The target was UPF0178 protein HMPREF9453_00014, from Bacillota.

Target sequence: MKVLIDGDGCPVIAETERAAALYGLEVLIFCDTSHLISSRTSRVILVDQGRDAADWAIISAAKKGDLVITQDYGLASLVLSRKAYGFHQNGWQYRDENIESLLMERYEAGKARRSARNHLKGPPKRDKRQNELFFQRLCAFLEKVKDK

Starting binder sequence: QPEGFSLSEEDAEFLREFYKTLRALSEEAVEALDAGDEEKFYRLRAEYDDVNERFFQEFRRRQ

Predicted starting complex, target first:
């Protein structure tokens, strides 16, 4: 199992590297030339600017049973089609059943925005506790799938 | 304050069909990538995004 990080806007690179180190897993970080990422422990792979170039590079490198960290739903759909695991930066696994829930959330947000009180559900502000929760959830997942 | 909502069976079936369409496009995109067909991969990714945008247009129209 390799761990592949979609580096575009990823707030949990360090937490992913920590979890991967505990399980002896290789980490690849994909970033474009406009937002260079450096790592002392992980290989950084430069991709052309644009989401589709990153998708191409990540899915080309991913094998069945690899793990991809991304906030991008479209990339997550490709990851599932590769038969790889996908994790969101909030510490939950992408599954086919989750996609229906994500569509429902977008529908609910649309309804709320049409009401007179439509300021209530922008994306929540990320805090340090979310990153620690992600780390704990990722470690729990890796513990379950560490078997050959 | 929005109340909890429930979907009609028609709306639930629409969401399932939409999801099937997106997954099929992603599966075809991975096949194009494995065949080395970069242009087809990018076209399928664009179609994925277009279908995804149309979802909310059609769903709102049904309300």
């Amino acid at each position: 199992m390799k761990v592949l990080i979609d580096g575009d806007g990823c707030p949990v690179i360090a937490e992913t590297e920590r979890a991967a180190a505990l399980y002896g897993l290789e980490v690849l970080i994909f970033c474009d030339t406009s937002h260079l990422i450096s790592s002392r422990t992980s290989r950084v792979i430069l991709v052309d600017q644009g989401r589709d170039a990153a998708d191409w590079a990540i899915i080309s490198a991913a094998k069945k049973g690899d793990l991809v960290i991304t906030q991008d739903y479209g990339l997550a759909s490709l990851v599932l089609s590769r038969k790889a695991y996908g994790f969101h930066q909030n510490g939950w696994q992408y599954r086919d059943e989750n996609i229906e829930s994500l569509l429902m959330e977008r529908y609910e947000a649309g309804k709320a925005r049409r009401s007179a009180r439509n300021h209530l559900k922008g994306p929540p502000k990320r805090d340090k506790r979310q990153n620690e929760l992600f780390f704990q959830r990722l470690c729990a997942f890796l513990e379950k799938v560490k078997d050959k | 304050q929005p109340e909890g909502f429930s979907l009609s069976e028609e709306d639930a079936e629409f969401l399932r069909e939409f999801y099937k369409t997106l997954r099929a496009l992603s599966e075809e995109a991975v096949e194009a990538l494995d065949a080395g067909d970069e242009e087809k991969f990018y076209r399928l990714r664009a179609e994925y995004d277009d279908v995804n945008e149309r979802f909310f247009q059609e769903f709102r129209r049904r309300q």

All structures and binding effects described here were computed, not measured.

The first variant put tyrosine in place of Val30 and tryptophan in place of Phe56 in the binder, and its predicted affinity fell sharply. Val30, on the first helix, had rested against target Leu78 and Ser81, and Phe56, on the second, against target Arg106. No reliable complex emerged. Both swaps added bulk, so crowding at either site was a possible cause.

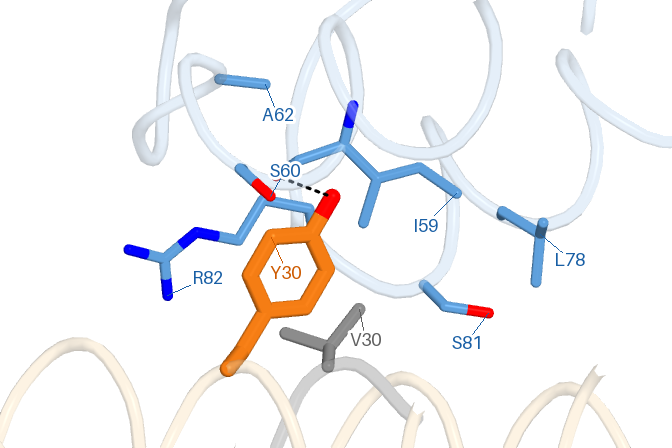
Tyrosine in place of Val30 near target Leu78, Ser81 and Arg82, with the old side chain gray, the new one orange and target residues blue. In every panel, a dashed line is a polar contact in that particular model; the description keeps to bonds found in a majority of the models.

Applied to the starting binder, tyrosine in place of Ser26, leucine in place of Gly36, serine in place of Tyr48 and phenylalanine in place of Gln63 strongly disfavored predicted binding. Ser26 and Gln63 had donated or accepted hydrogen bonds at target Ser77 and Arg114, respectively, and Tyr48 had covered target Gly74. The loop residue Gly36 had only grazed the target. The variant could not be placed with confidence, leaving the swaps' separate effects unknown.

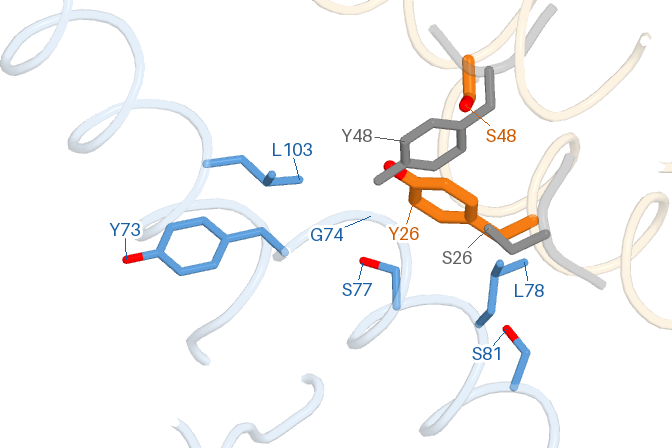
Tyrosine in place of Ser26 and serine in place of Tyr48, near target Gly74, Ser77 and Leu78.

With methionine in place of Tyr19 and alanine in place of Ser26, binding was expected to weaken greatly. Each swap removed a hydroxyl from the first helix, one hydrogen-bonded to target Asp96 and the other to target Ser77. The binding geometry became uncertain, and the loss could not be assigned to either swap alone.

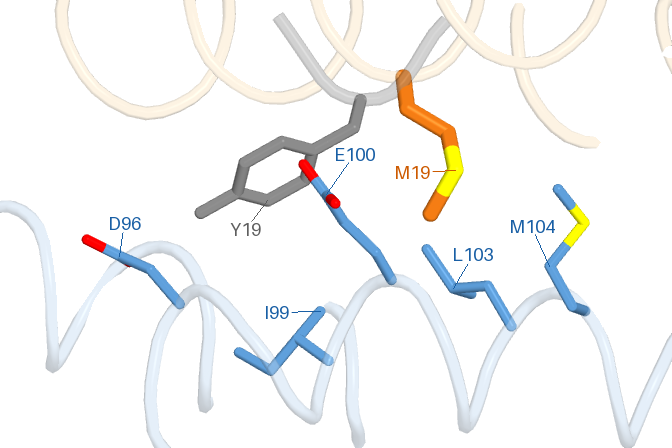
Methionine in place of Tyr19, near target Asp96, Ile99 and Glu100.

The predicted affinity of a variant with tyrosine in place of Glu38 and lysine in place of Asn52 came out far behind that of the starting binder. Glu38, early in the second helix, had lain against target Trp56, whereas neither new side chain held a steady contact. The binder shifted, and its Val30 and Leu33 lost their hydrophobic contacts with target Leu78 and Trp56, which may have contributed.

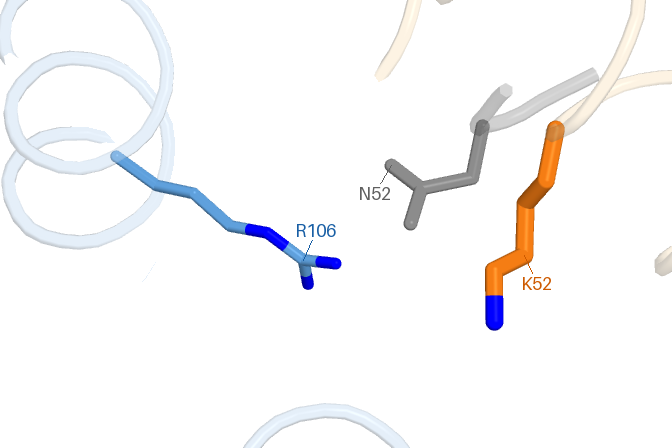
Lysine in place of Asn52, near target Arg106.

Methionine in place of Leu15, together with glutamine in place of Leu33, left predicted affinity about as it was. Met15 kept the contact with target Met104 and added Tyr107. Gln33 exchanged leucine's hydrophobic contacts with target Trp56 and Ile59 for hydrogen bonding to Ser60. As the binder moved, its Ser26 switched from target Ser77 to Ser81. Gains and losses apparently balanced, and the starting binder was retained.

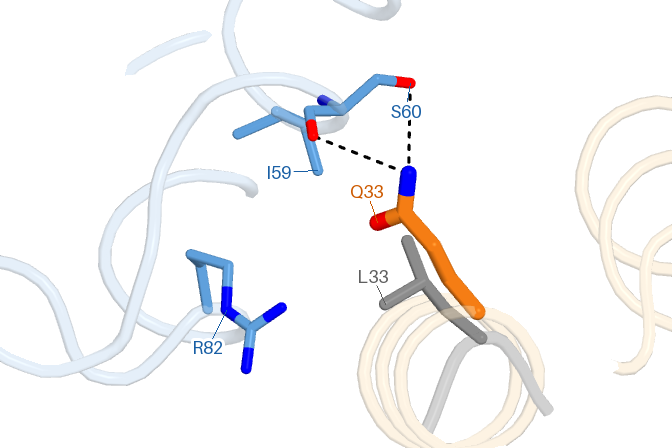
Glutamine in place of Leu33 near target Ile59, Ser60 and Arg82, with the old binder laid onto the new pose.

Valine in place of Phe5, lysine in place of Glu27, serine in place of Asp37 and histidine in place of Arg45 together disfavored modelled binding. Val5 still touched target Met104, and binder positions 27 and 37 remained peripheral. Arg45, on the second helix, had formed a salt bridge with target Asp55 while reaching Leu78 and the backbone of Gly74. The shorter, largely uncharged histidine hydrogen-bonded to Asp55 but reached neither of the others, a plausible source of the decline.

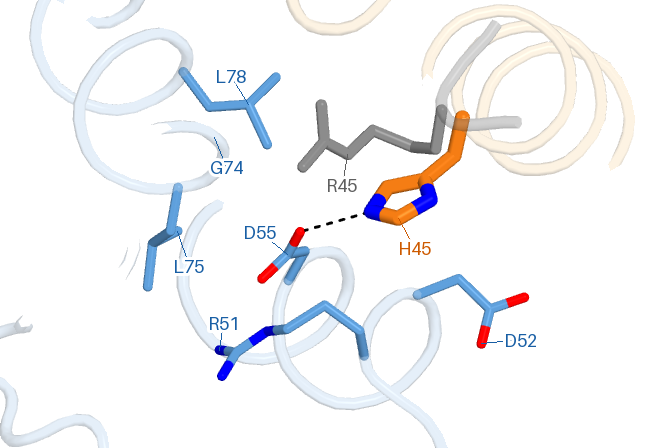
Histidine in place of Arg45, near target Asp52, Asp55, Gly74 and Leu78.

When histidine in place of Phe41 was combined with histidine in place of Arg45, binding was predicted to weaken severely, and no dependable arrangement was found. Phe41 had sat against target Asp55, Trp56 and Leu78, one helical turn from the binder's arginine. A smaller, more polar ring probably suited this partly hydrophobic patch poorly, although that swap was not tested alone.

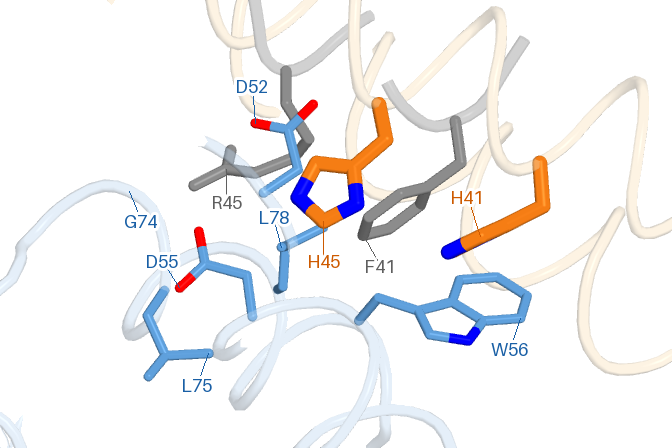
Histidine in place of both Phe41 and Arg45, near target Asp55, Trp56 and Leu78.

A variant with serine in place of Pro2, tryptophan in place of Phe18, alanine in place of Val30 and arginine in place of Phe56 fell far behind in computed affinity. Ser2 made no lasting contact, Trp18 lost target Leu103, and Ala30 kept target Ser81 but not Leu78. The binder shifted, its Arg56 pairing with target Asp52 beside the like-charged Arg51, and its Phe41 also left target Leu78. The new salt bridge seemed a poor exchange for those hydrophobic contacts.

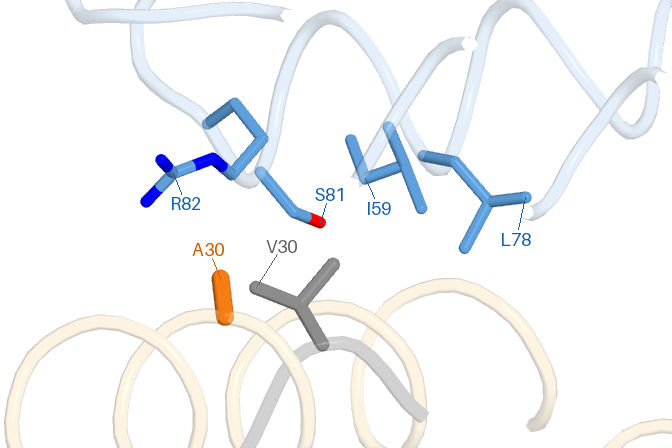
Alanine in place of Val30, near target Ile59, Leu78 and Ser81.

Tyrosine in place of Leu33 and methionine in place of Tyr42 greatly reduced predicted affinity. Leu33 had fitted against target Trp56 and Ile59, and Tyr42 against target Asp52. Since position 33 had accepted glutamine, a rigid aromatic ring may have been too large there, but the model gave no trustworthy complex in which to check.

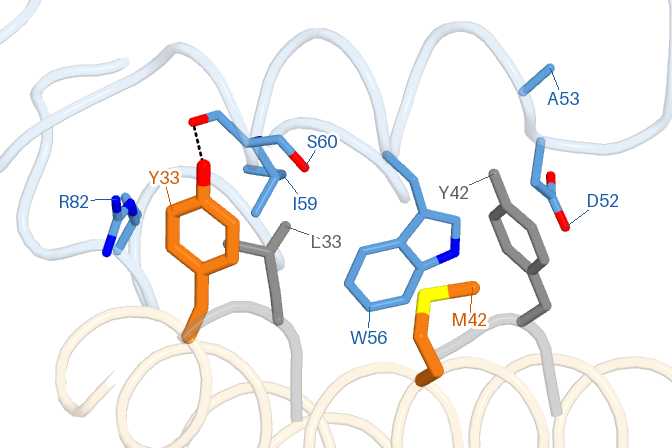
Tyrosine in place of Leu33 and methionine in place of Tyr42, near target Asp52, Trp56 and Ile59.

Isoleucine in place of Phe56 and valine in place of Arg60 favored predicted binding. Arg60, near the end of the second helix, had stood close to target Arg114, pairing two positive charges. Valine removed that repulsion and lay against target Tyr107. Ile56 lost the contact with target Arg106 and made no steady replacement, so position 60 offered the likelier explanation. Both swaps were carried forward in the best design so far.

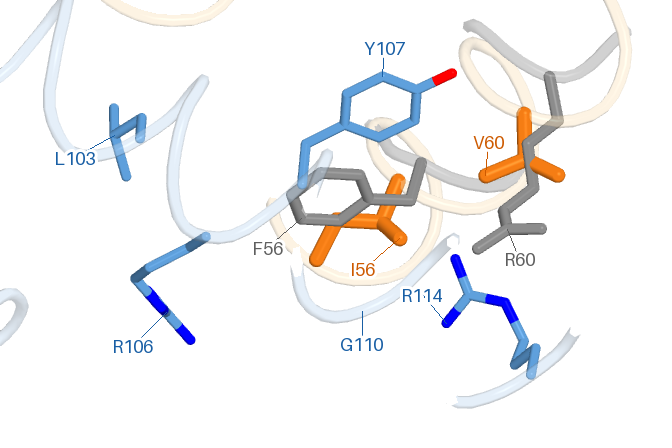
Isoleucine in place of Phe56 and valine in place of Arg60, near target Arg106, Tyr107 and Arg114.

With methionine in place of Tyr19, alanine in place of Glu27, valine in place of Leu33 and alanine in place of Tyr42, binding was expected to persist essentially unchanged. Met19 gave up the hydrogen bond to target Asp96 but stayed against Ile99, Glu100 and Leu103. Val33 preserved the contacts with target Trp56, Ile59 and Ser60, while Ala27 and Ala42 only brushed the surface. Neither binder tyrosine appeared essential in this setting, but the swaps were not kept.

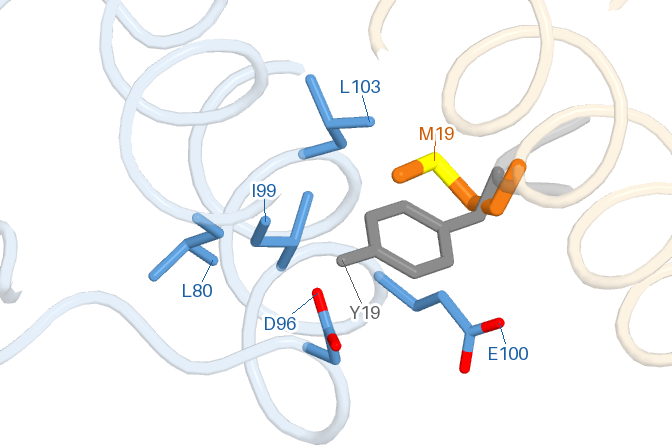
Methionine in place of Tyr19, near target Asp96, Ile99, Glu100 and Leu103.

Set against the best design so far, a variant with alanine in place of Ser26 and alanine in place of Glu27 came out far behind in predicted affinity. Hydrogen bonds to target Ser77 and Ser81 disappeared, the binder moved, and its Tyr19 lost target Asp96 and Ile99. Because Ala27 had just been tolerated, the serine's hydroxyl seemed the more important loss in this background.

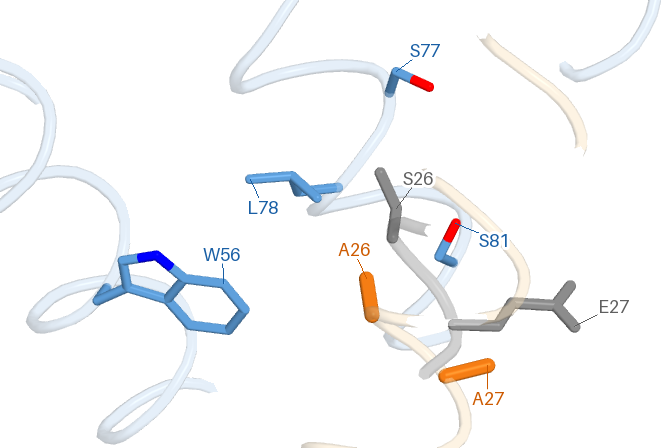
Alanine in place of both Ser26 and Glu27, near target Ser77, Leu78 and Ser81.

Leucine in place of Glu38 and alanine in place of Ile56 lowered modelled affinity considerably. Leu38 did not keep the contact with target Trp56, and binder position 56 had no steady partner before or after. The binder settled differently, parting its Ser26 from target Ser77. The local contacts did not explain so large a change.

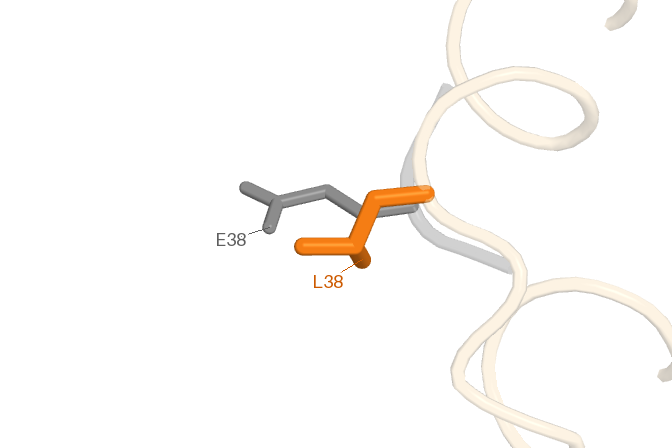
Leucine in place of Glu38, with the old binder laid onto the new pose and no target residue close enough to be drawn.

Applied to the best design so far, serine in place of Tyr19, arginine in place of Leu22, alanine in place of Glu27 and valine in place of Leu33 favored predicted binding. Leu22 had scarcely reached target Ser77. Arginine hydrogen-bonded to it, lay along Ile99 and formed salt bridges with Asp96 and Glu100. Ser19 hydrogen-bonded to target Glu100 and the Asp96 backbone, and its small size may have left room for the arginine. Ala27 and Val33 preserved existing contacts. A positive charge at this acidic patch probably drove the gain, though it was not isolated, and all four swaps were carried forward.

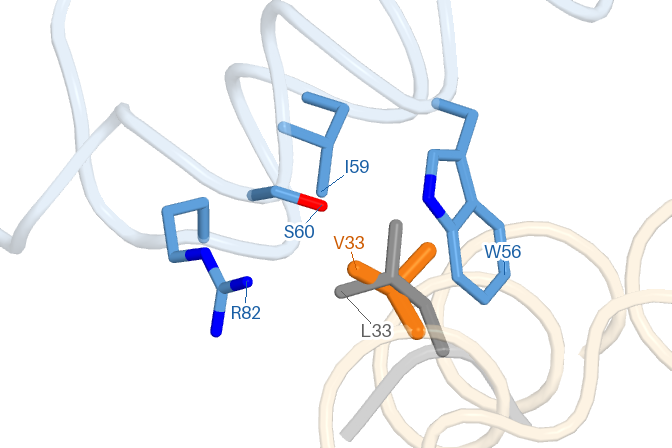
Valine in place of Leu33, near target Trp56, Ile59 and Ser60.

When arginine in place of Leu15, methionine in place of Phe18, glycine in place of Asp34 and tyrosine in place of Arg45 were introduced, binding was predicted to weaken drastically. Leu15 had lain against target Glu100 and Met104, while Phe18 was by then marginal. Asp34 and Arg45 had formed salt bridges with target Arg82 and Asp55, which neither replacement could supply. Glycine also tends to destabilize helices. With no credible complex, these possible causes could not be separated.

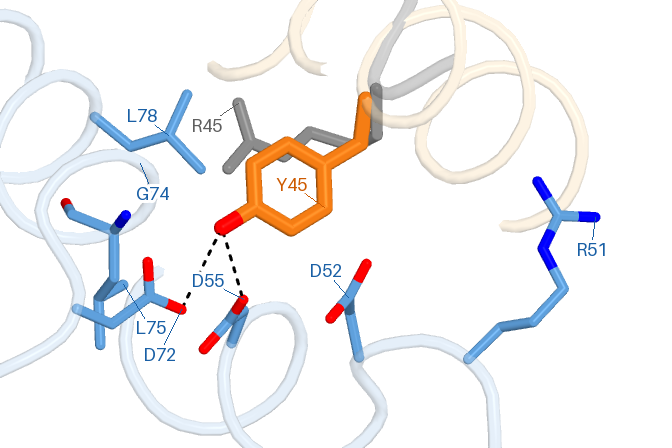
Tyrosine in place of Arg45, near target Asp55, Gly74 and Leu78.

The computed affinity of a variant with alanine in place of Ser26 and methionine in place of Phe55 came out about even with the best design so far, and it was not adopted. Ala26 touched target Ser77 without a hydrogen bond, and Met55 lost phenylalanine's contacts with target Glu100, Leu103 and Met104. Meanwhile, binder Tyr48 gained a hydrogen bond to target Ser77, and binder Phe18 reached target Met104. These contacts, with Arg22 now present, may explain why Ala26 was tolerated here.

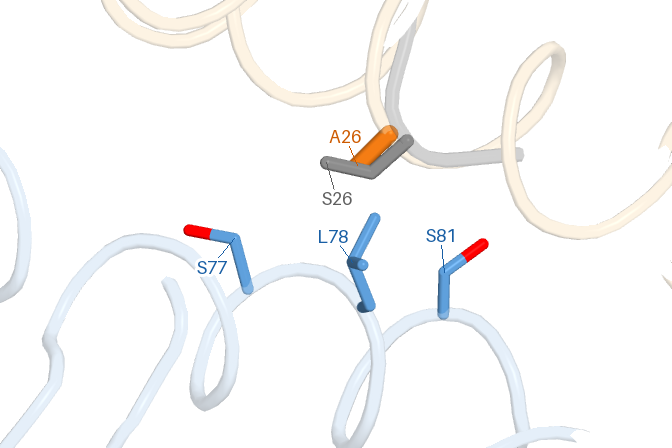
Alanine in place of Ser26, near target Ser77, Leu78 and Ser81.

Phenylalanine in place of Glu38 and tyrosine in place of Ile56 left predicted affinity much the same, and neither was kept. Phe38 maintained the contact with target Trp56. Ile56 had come to touch target Tyr107, and the tyrosine added Met104, but binder Leu15 and Phe55 lost contacts in that region. The larger ring seemed to redistribute contact without improving it.

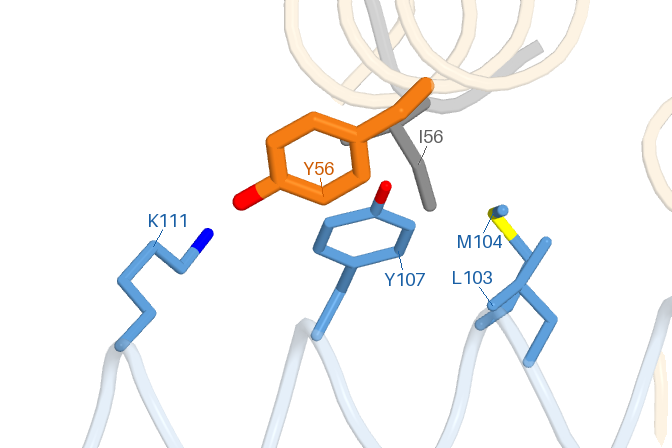
Tyrosine in place of Ile56, near target Leu103, Met104 and Tyr107.

Phenylalanine in place of Leu15, glutamate in place of Ser19, tyrosine in place of Arg45 and glycine in place of Asn52 strongly disfavored modelled binding. Glu19 lost serine's hydrogen bonds and brought a negative charge beside target Glu100. Tyr45 hydrogen-bonded to target Asp55 and the Leu75 backbone but could not form the salt bridge. Phe15 still touched target Met104, while Gly52 lost only a glancing contact. The charge changes at both acidic patches were the likeliest causes.

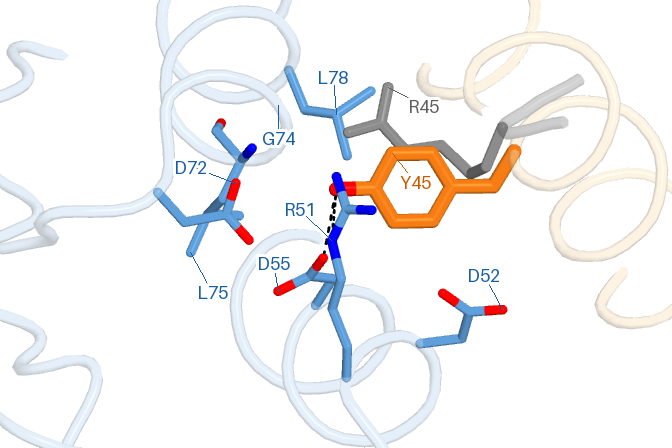
Tyrosine in place of Arg45, near target Asp52, Asp55, Gly74 and Leu75.

With glutamine in place of Arg23 and glutamate in place of Asp49, binding was expected to strengthen, and both swaps were kept. Arg23 had already lost its hydrogen bonds when Arg22 arrived, and glutamine preserved its remaining contact with target Asp96. Glu49 gave up a salt bridge that Asp49 had made with target Arg51. The contacts did not account for the gain, although glutamate's greater helix propensity may have helped.

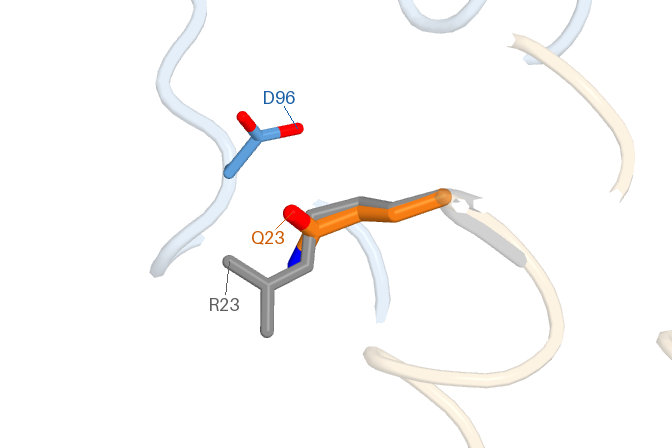
Glutamine in place of Arg23, near target Asp96.

This variant was the best design overall, with a confidently modelled interface and predicted binding far better than that of the starting binder. It carried Ser19, Arg22, Gln23, Ala27, Val33, Glu49, Ile56 and Val60.

Final binder sequence: QPEGFSLSEEDAEFLREFSKTRQALSAEAVEAVDAGDEEKFYRLRAEYEDVNERFIQEFVRRQ

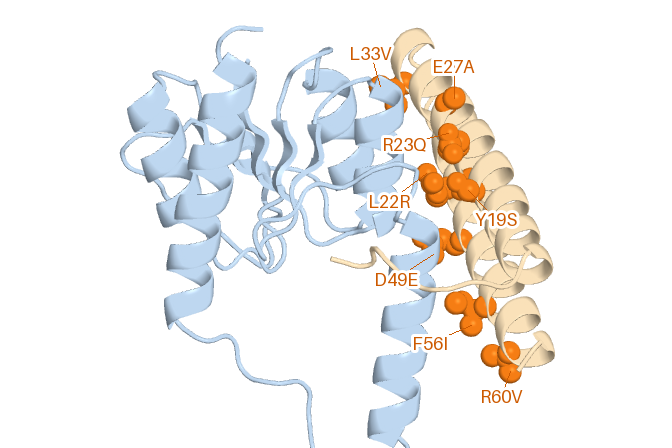
The whole final complex, with the target pale blue, the binder pale orange and side chains that differ from the start as orange spheres.

The predictions favored a binder that met each of the target's acidic patches with an arginine. Binder Arg22 paired with target Asp96 and Glu100, supported by a small polar residue at position 19. Binder Arg45 paired with target Asp55 and reached Gly74 and Leu78, and every variant that replaced it fared worse, though always alongside other swaps. Binder Asp34 supplied a complementary charge for target Arg82.

Around target Trp56, Ile59 and Leu78, the predictions favored phenylalanine at binder position 41 and compact hydrophobic side chains at 30 and 33, although 33 also accepted glutamine. Serine was the safest choice at 26, facing target Ser77, with alanine tolerated only in a later background. The target's Leu103, Met104 and Tyr107 were well served by hydrophobic residues at binder positions 15, 55, 56, 59 and 60, with some latitude in identity.

The combinations to avoid, on these predictions, included those with tyrosine at binder positions 26, 30 or 33, those that shrank Val30 or made Phe41 more polar, and those that placed like charges together, as with glutamate at 19 beside target Glu100 or arginine at 60 beside target Arg114.